Q: The target is the ribosomal protein S18 acetylase RimI-like enzyme from Micrococcaceae.

Target sequence: MTDTQTFSTSIGDLSIELAAPEHYQHVGELTAESYFAAGHFDSPDNEYLDFVRKVAERAAQTEIYVVRREEEIIGSMTLIRAGSDYADIARADELEIRMLSVDPAAQRRGVGRSMVQAAIERARLIPGINAVSLTTGSSWDSARGLYESLGFIHYPERDWFVPNTDIELVVYAYSLQPRRIQPGSR

Starting minibinder: MLTEEERNKILEDFVEAVESIQKKENSPAGREAYATFVPYMEKHPDATEEELREEAKKIILAFLL

Backbone model:
Amino acid sequence: MTDTQTFSTSIGDLSIELAAPEHYQHVGELTAESYFAAGHFDSPDNEYLDFVRKVAERAAQTEIYVVRREEEIIGSMTLIRAGSDYADIARADELEIRMLSVDPAAQRRGVGRSMVQAAIERARLIPGINAVSLTTGSSWDSARGLYESLGFIHYPERDWFVPNTDIELVVYAYSLQPRRIQPGSR
Amino acid sequence: MLTEEERNKILEDFVEAVESIQKKENSPAGREAYATFVPYMEKHPDATEEELREEAKKIILAFLL
Repeated sequence: MTDTQTFSTSIGDLSIELAAPEHYQHVGELTAESYFAAGHFDSPDNEYLDFVRKVAERAAQTEIYVVRREEEIIGSMTLIRAGSDYADIARADELEIRMLSVDPAAQRRGVGRSMVQAAIERARLIPGINAVSLTTGSSWDSARGLYESLGFIHYPERDWFVPNTDIELVVYAYSLQPRRIQPGSR
Repeated sequence: MLTEEERNKILEDFVEAVESIQKKENSPAGREAYATFVPYMEKHPDATEEELREEAKKIILAFLL
């Protein structure tokens, strides 16, 4: 009774589904796209194999989801439990989101929002998980705004600074417990 | 024009940053980040300190966070 996890979105014909091995090359490219400009792949044989192997290693310890429009992959994210080599801040009862990447052309269509909502839905299905957690850069106002609009709460006591950089990592978490309903507004 | 000593310090600072993020031993992402940054430095012998540290930050953001 093992089911492939697929989540429908409110965005037309997009689907969010667990990555299969044939997706791994594209997942690697999408995740690193902002870093790897076209000229950085001037040794495609070695780098191609490295991406497939690197993503396969991650998928062995995590759940990698892709966003598809027809056959095109336009987003990916990695959902991680405590104990994985890929976990950064996850507590034992948290599902951590890392490496959430969306094709820039697709960001105006709410793809990132749909992916985070799918992560929340996934977390509700895992016994023992009480929250979704993540880190983001403190200066990434758009990402922070997205998480706050979805009901994530900033936990400053969990924040952390990467030494020798100006990177401050702020921690957000979404509790799966029901919240009190606020009258009439946001 | 960075000296060899200045470039080594930048690399050491990068390694320390990567190791601080990898709270668990044997992180595949940390090895990938190192394997990306060293060739970048070799390809850009004229890079300024600011350019190298910004690239290190991009690599950290792309592979570790």

A: All structures and binding outcomes here are computed predictions, not measurements.

Q: Binder Thr36, in helix 2, only grazes the target's Tyr35 and Phe36. How does T36I change affinity?

A: It probably raises it. Ile36 rests against Tyr35, and a larger nonpolar side chain plausibly suits that ring. This mutant becomes the template, the best design so far and the base for further replacements.

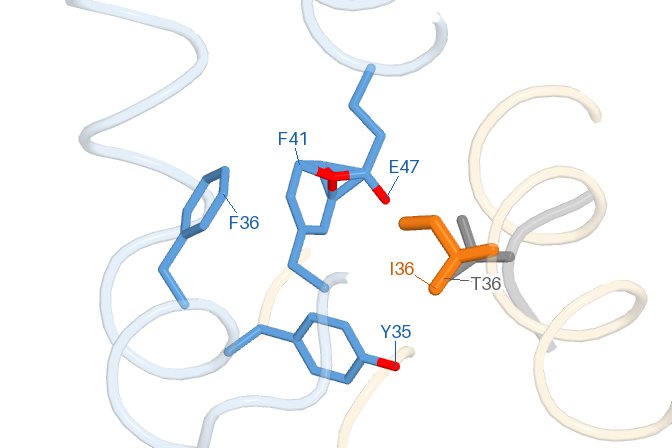
T36I near target Tyr35 and Phe36, with the old side chain gray, the new one orange and target residues blue. Here and below, any dashes link polar atoms that lie close in one sampled model; the description keeps to bonds found in a majority of the models.

Q: Glu32, also in helix 2, lies against target Lys54. What's the binding verdict on E32A?

A: Unfavorable: weaker predicted binding. Ala32 touches target Phe51 and Lys54, but losing a negative charge beside the lysine may cost more in this pose.

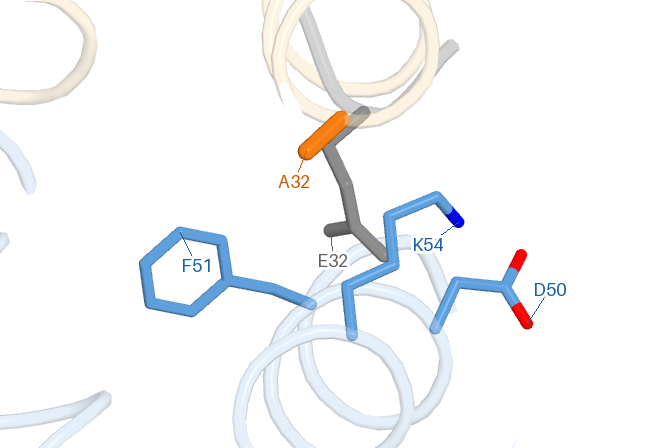
E32A near target Asp50, Phe51 and Lys54.

Q: Phe63, in helix 3, contacts the target's Ala32 and Tyr35. Is F63T likely to strengthen binding?

A: No, it probably weakens it. Thr63 keeps only Tyr35, which loses its contacts with binder Glu55 and Ile59. Threonine may be too short for this space.

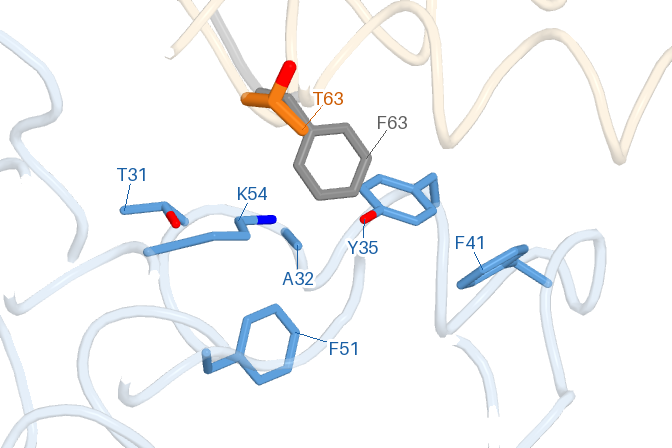
F63T near target Ala32, Tyr35 and Phe41.

Q: Binder Glu16 touches target Pro163 and hydrogen-bonds to Asn164, while Leu61 meets target Trp140 and Ile167. Ile36 and Phe63 share target Tyr35. How do E16R, I36K, L61K and F63Y together change affinity?

A: They probably lower it greatly. The mutant cannot be placed reliably, so its contacts are unknown. Lysines at nonpolar contacts may hurt, but no single replacement can be blamed.

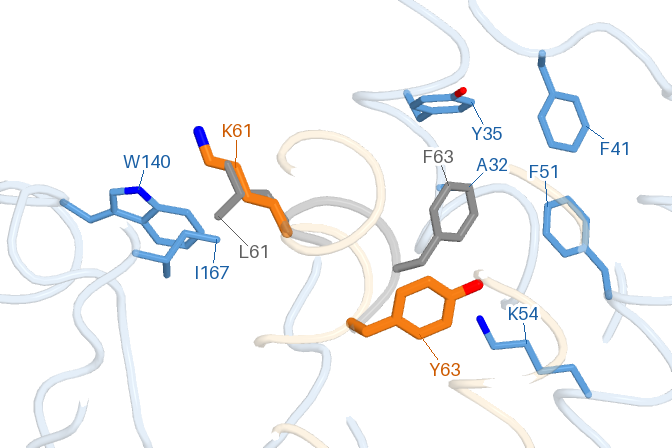
F63Y and L61K overlaid on the template's pose, near target Tyr35, Trp140 and Ile167.

Q: In helix 1, Asp13 contacts target Asn164, and Ile21 target Trp160 and Val162. Glu32 meets target Lys54, and Glu55 in helix 3 hydrogen-bonds to target Tyr35. What's the verdict on D13H, I21Y, E32A and E55S?

A: Unfavorable: much weaker predicted binding. No trustworthy pose emerges to explain it, and the individual effects cannot be separated.

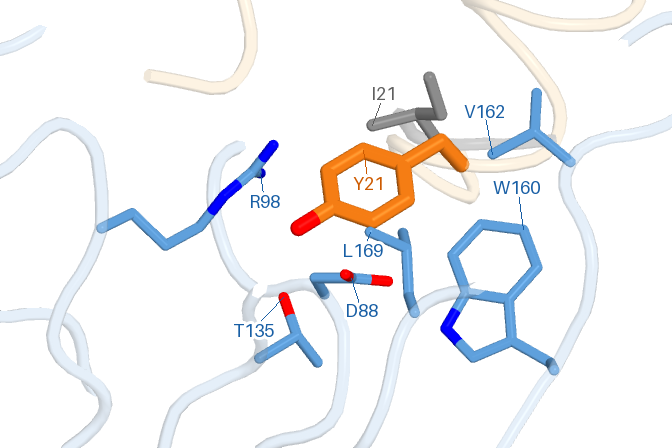
I21Y overlaid on the template's pose, near target Trp160 and Val162.

Q: Ser20, in helix 1, touches target Pro163. Glu32 still meets target Lys54, and Ile36 and Phe63 target Tyr35. Are S20A, E32A, I36T and F63M likely to strengthen binding?

A: Yes, likely by a lot, and the pose shifts. Ala20 keeps Pro163, and Ala32 meets target Tyr48 and Phe51. The restored Thr36 touches target Phe41 and Asn46 and hydrogen-bonds to Tyr48's backbone. Met63 lies against Tyr48, its backbone bonding to target Arg98.

No replacement earns the credit alone. Ala32 and Thr36 each fare worse in the earlier setting, so their value seems to depend on context. All four enter the template.

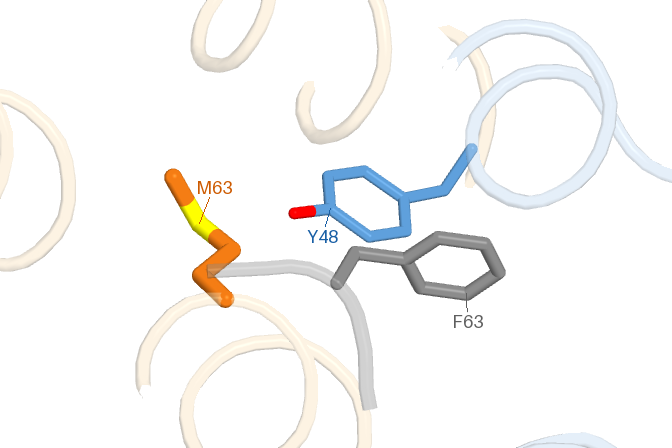
F63M beside target Tyr48, with the previous binder overlaid on the new pose.

Q: Binder Asp13 contacts target Asn164, loop residue Asn26 has no steady partner, Ala29 in helix 2 touches target Phe51, and Thr36 bonds to target Tyr48. How do D13E, N26K, A29R and T36L change affinity?

A: They probably lower it sharply. Glu13 keeps Asn164, and Lys26 remains unengaged. Arg29 forms a salt bridge with target Asp88 but approaches the target's positive Arg98, while Leu36 loses the hydrogen bond. Several replacements could contribute.

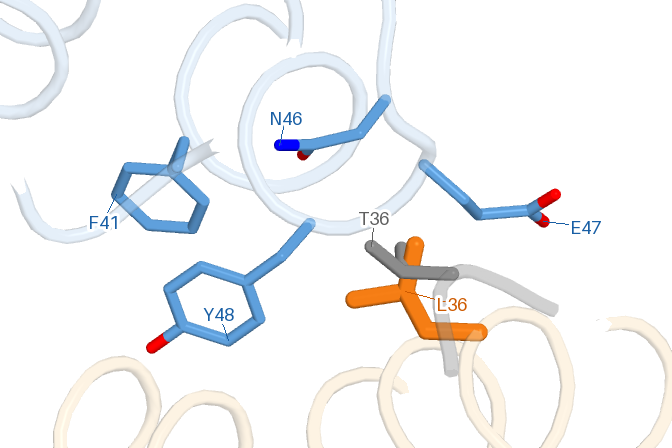
T36L near target Phe41, Asn46 and Tyr48.

Q: Glu16, in helix 1, touches target Pro163 and hydrogen-bonds to Asn164. What's the verdict on E16R alone?

A: Indifferent: no real change is predicted. Arg16 only brushes Asn164, and binder Asp13 loses its backbone bond there, suggesting these bonds add little. The template keeps Glu16.

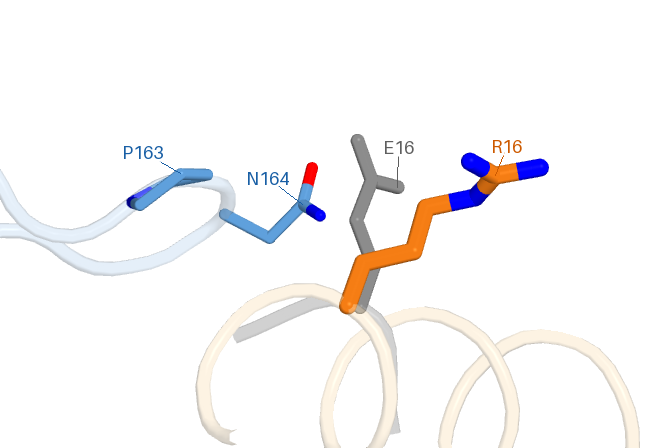
E16R near target Pro163 and Asn164.

Q: Binder Asp13 rests on target Asn164 and makes that backbone bond. Is D13L likely to strengthen binding?

A: No, it probably weakens it. Leu13 keeps both interactions, so local contacts don't explain the drop. Farther away, helix 3 loses contacts with target His40 and Phe41.

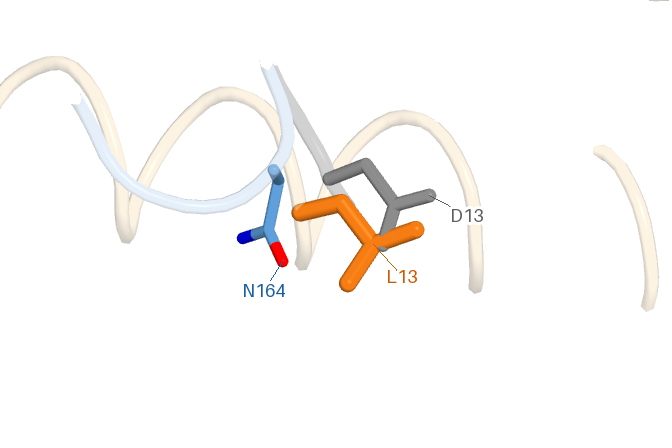
D13L beside target Asn164.

Q: Binder Ala32 sits against target Tyr48 and Phe51. How does A32I change affinity?

A: It probably lowers it greatly. Ile32 adds target Glu47, but binder Ala35 loses that contact and Thr36 loses its bond to Tyr48. The branched side chain may wedge helix 2 away.

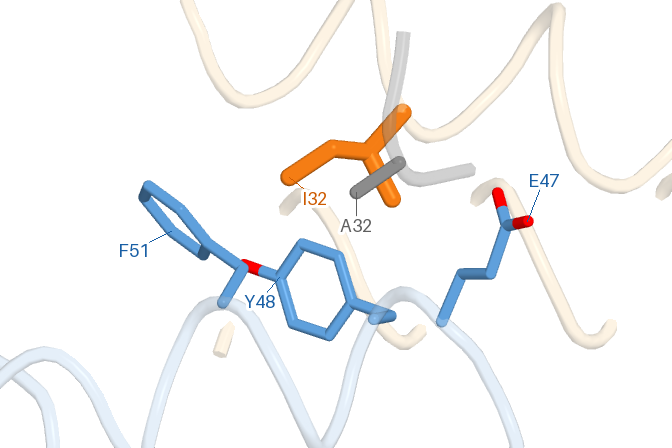
A32I near target Glu47, Tyr48 and Phe51.

Q: Binder Met63 touches target Tyr48 and bonds through its backbone to Arg98. What's the verdict on reverting it with M63F?

A: Unfavorable: binding is expected to be far weaker. Phe63 reaches target Tyr35 and Tyr48, but the Arg98 bond disappears, as does binder Thr36's bond to Tyr48. Flexible methionine seems to fit the shifted pose better than a rigid ring.

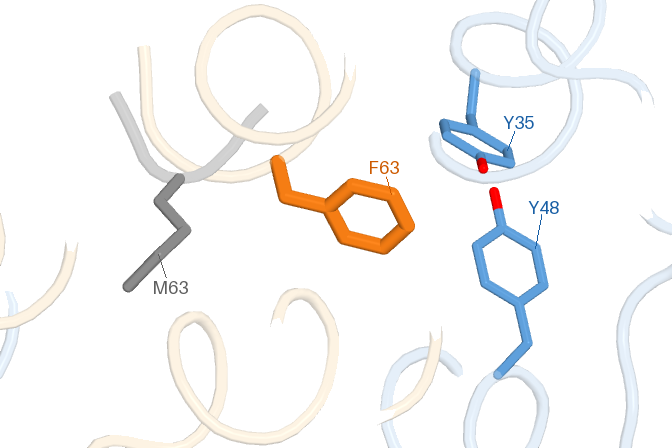
M63F near target Tyr35 and Tyr48.

Q: Ala20, in helix 1, contacts target Pro163. Is A20F likely to strengthen binding?

A: Yes, likely. Phe20 keeps Pro163 and adds target Trp160, both good partners for an aromatic ring. That apparently outweighs losses that include binder Lys23's salt bridge to target Asp88. Phe20 joins the template.

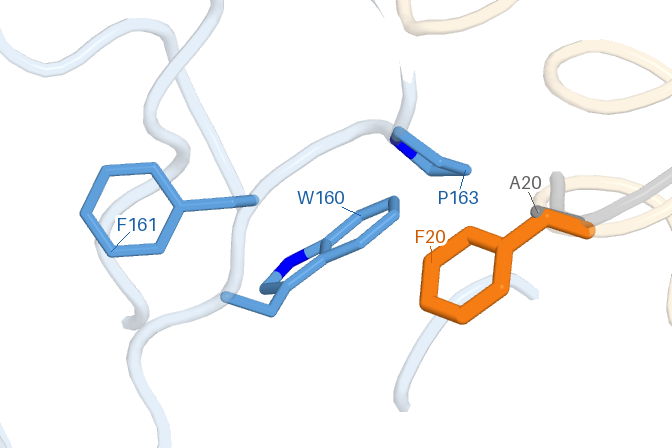
A20F near target Trp160, Phe161 and Pro163.

Q: Ala29, in helix 2, contacts target Phe51. How does A29W change affinity?

A: It probably lowers it substantially. Trp29 adds target Tyr86, while binder Leu65 trades its backbone bond to target Arg98 for one to Met99. The bulky ring may disturb how the binder sits.

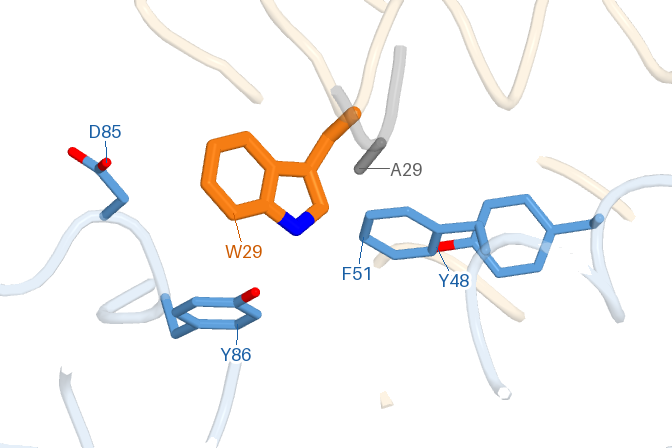
A29W near target Phe51 and Tyr86.

Q: Lys57, in helix 3, forms a salt bridge with target Asp166 and touches Ile167. What's the verdict on K57Y?

A: Unfavorable: weaker modelled binding. Tyr57 retains Ile167 but cannot supply a positive charge for Asp166, which is the likely cost.

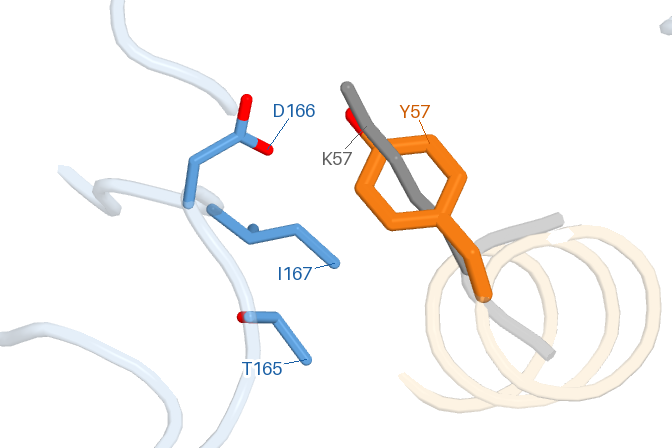
K57Y near target Thr165, Asp166 and Ile167.

Q: Binder Asp13 still touches target Asn164 and bonds to it through the backbone. Is D13E alone likely to strengthen binding?

A: No, it probably weakens it greatly. Glu13 preserves the charge and both interactions, leaving no clear local explanation. Elsewhere, binder Leu61 loses target Trp140, and binder Ala62 moves off target His40.

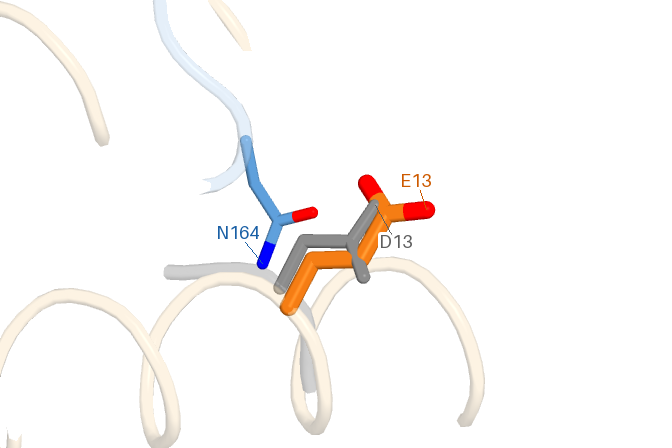
D13E beside target Asn164.

Q: Ala62, in helix 3, lies against target His40 and Phe41. How does A62I change affinity?

A: It probably lowers it. Ile62 touches target Tyr35, Gly39, Phe41 and Tyr48, but both it and binder Leu65 lose His40. The site seems to suit a small side chain.

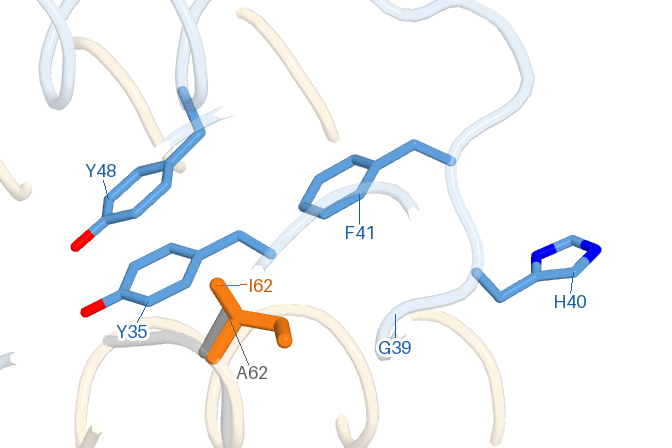
A62I near target Tyr35, Gly39, His40, Phe41 and Tyr48.

Q: Which design comes out best overall?

A: The template carrying S20F, E32A and F63M relative to the start, with position 36 back at threonine. Its interface is modelled confidently, and its predicted binding is far stronger than the starting binder's.

Final sequence: MLTEEERNKILEDFVEAVEFIQKKENSPAGRAAYATFVPYMEKHPDATEEELREEAKKIILAMLL

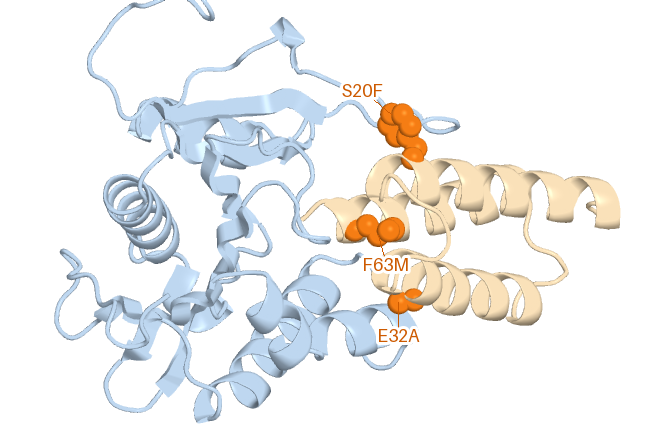
The final complex, with the target pale blue, the binder pale orange and side chains that differ from the start as orange spheres.

Q: What does this target want from a binder?

A: On helix 1, the predictions favor an aromatic residue at 20 against target Trp160 and Pro163, beside nonpolar Ile21. They prefer Asp13 to leucine or glutamate, for unclear reasons, while position 16 tolerates a charge reversal.

On helix 2, in the final pose, they favor alanines at 29 and 32 against target Phe51, with Thr36 bonding to the backbone of target Tyr48. On helix 3, they favor positive Lys57 by target Asp166, small Ala62 by target His40 and Phe41, and flexible Met63 on Tyr48. Binder Ile60, Leu61, Leu64 and Leu65 supply further nonpolar contacts, though none is tested alone.

They disfavor bulk at binder positions 29, 32 and 62, phenylalanine at 63 in this pose, and losing the charge at 57. A larger side chain can touch more of the target and still lower predicted affinity, apparently by disrupting contacts elsewhere.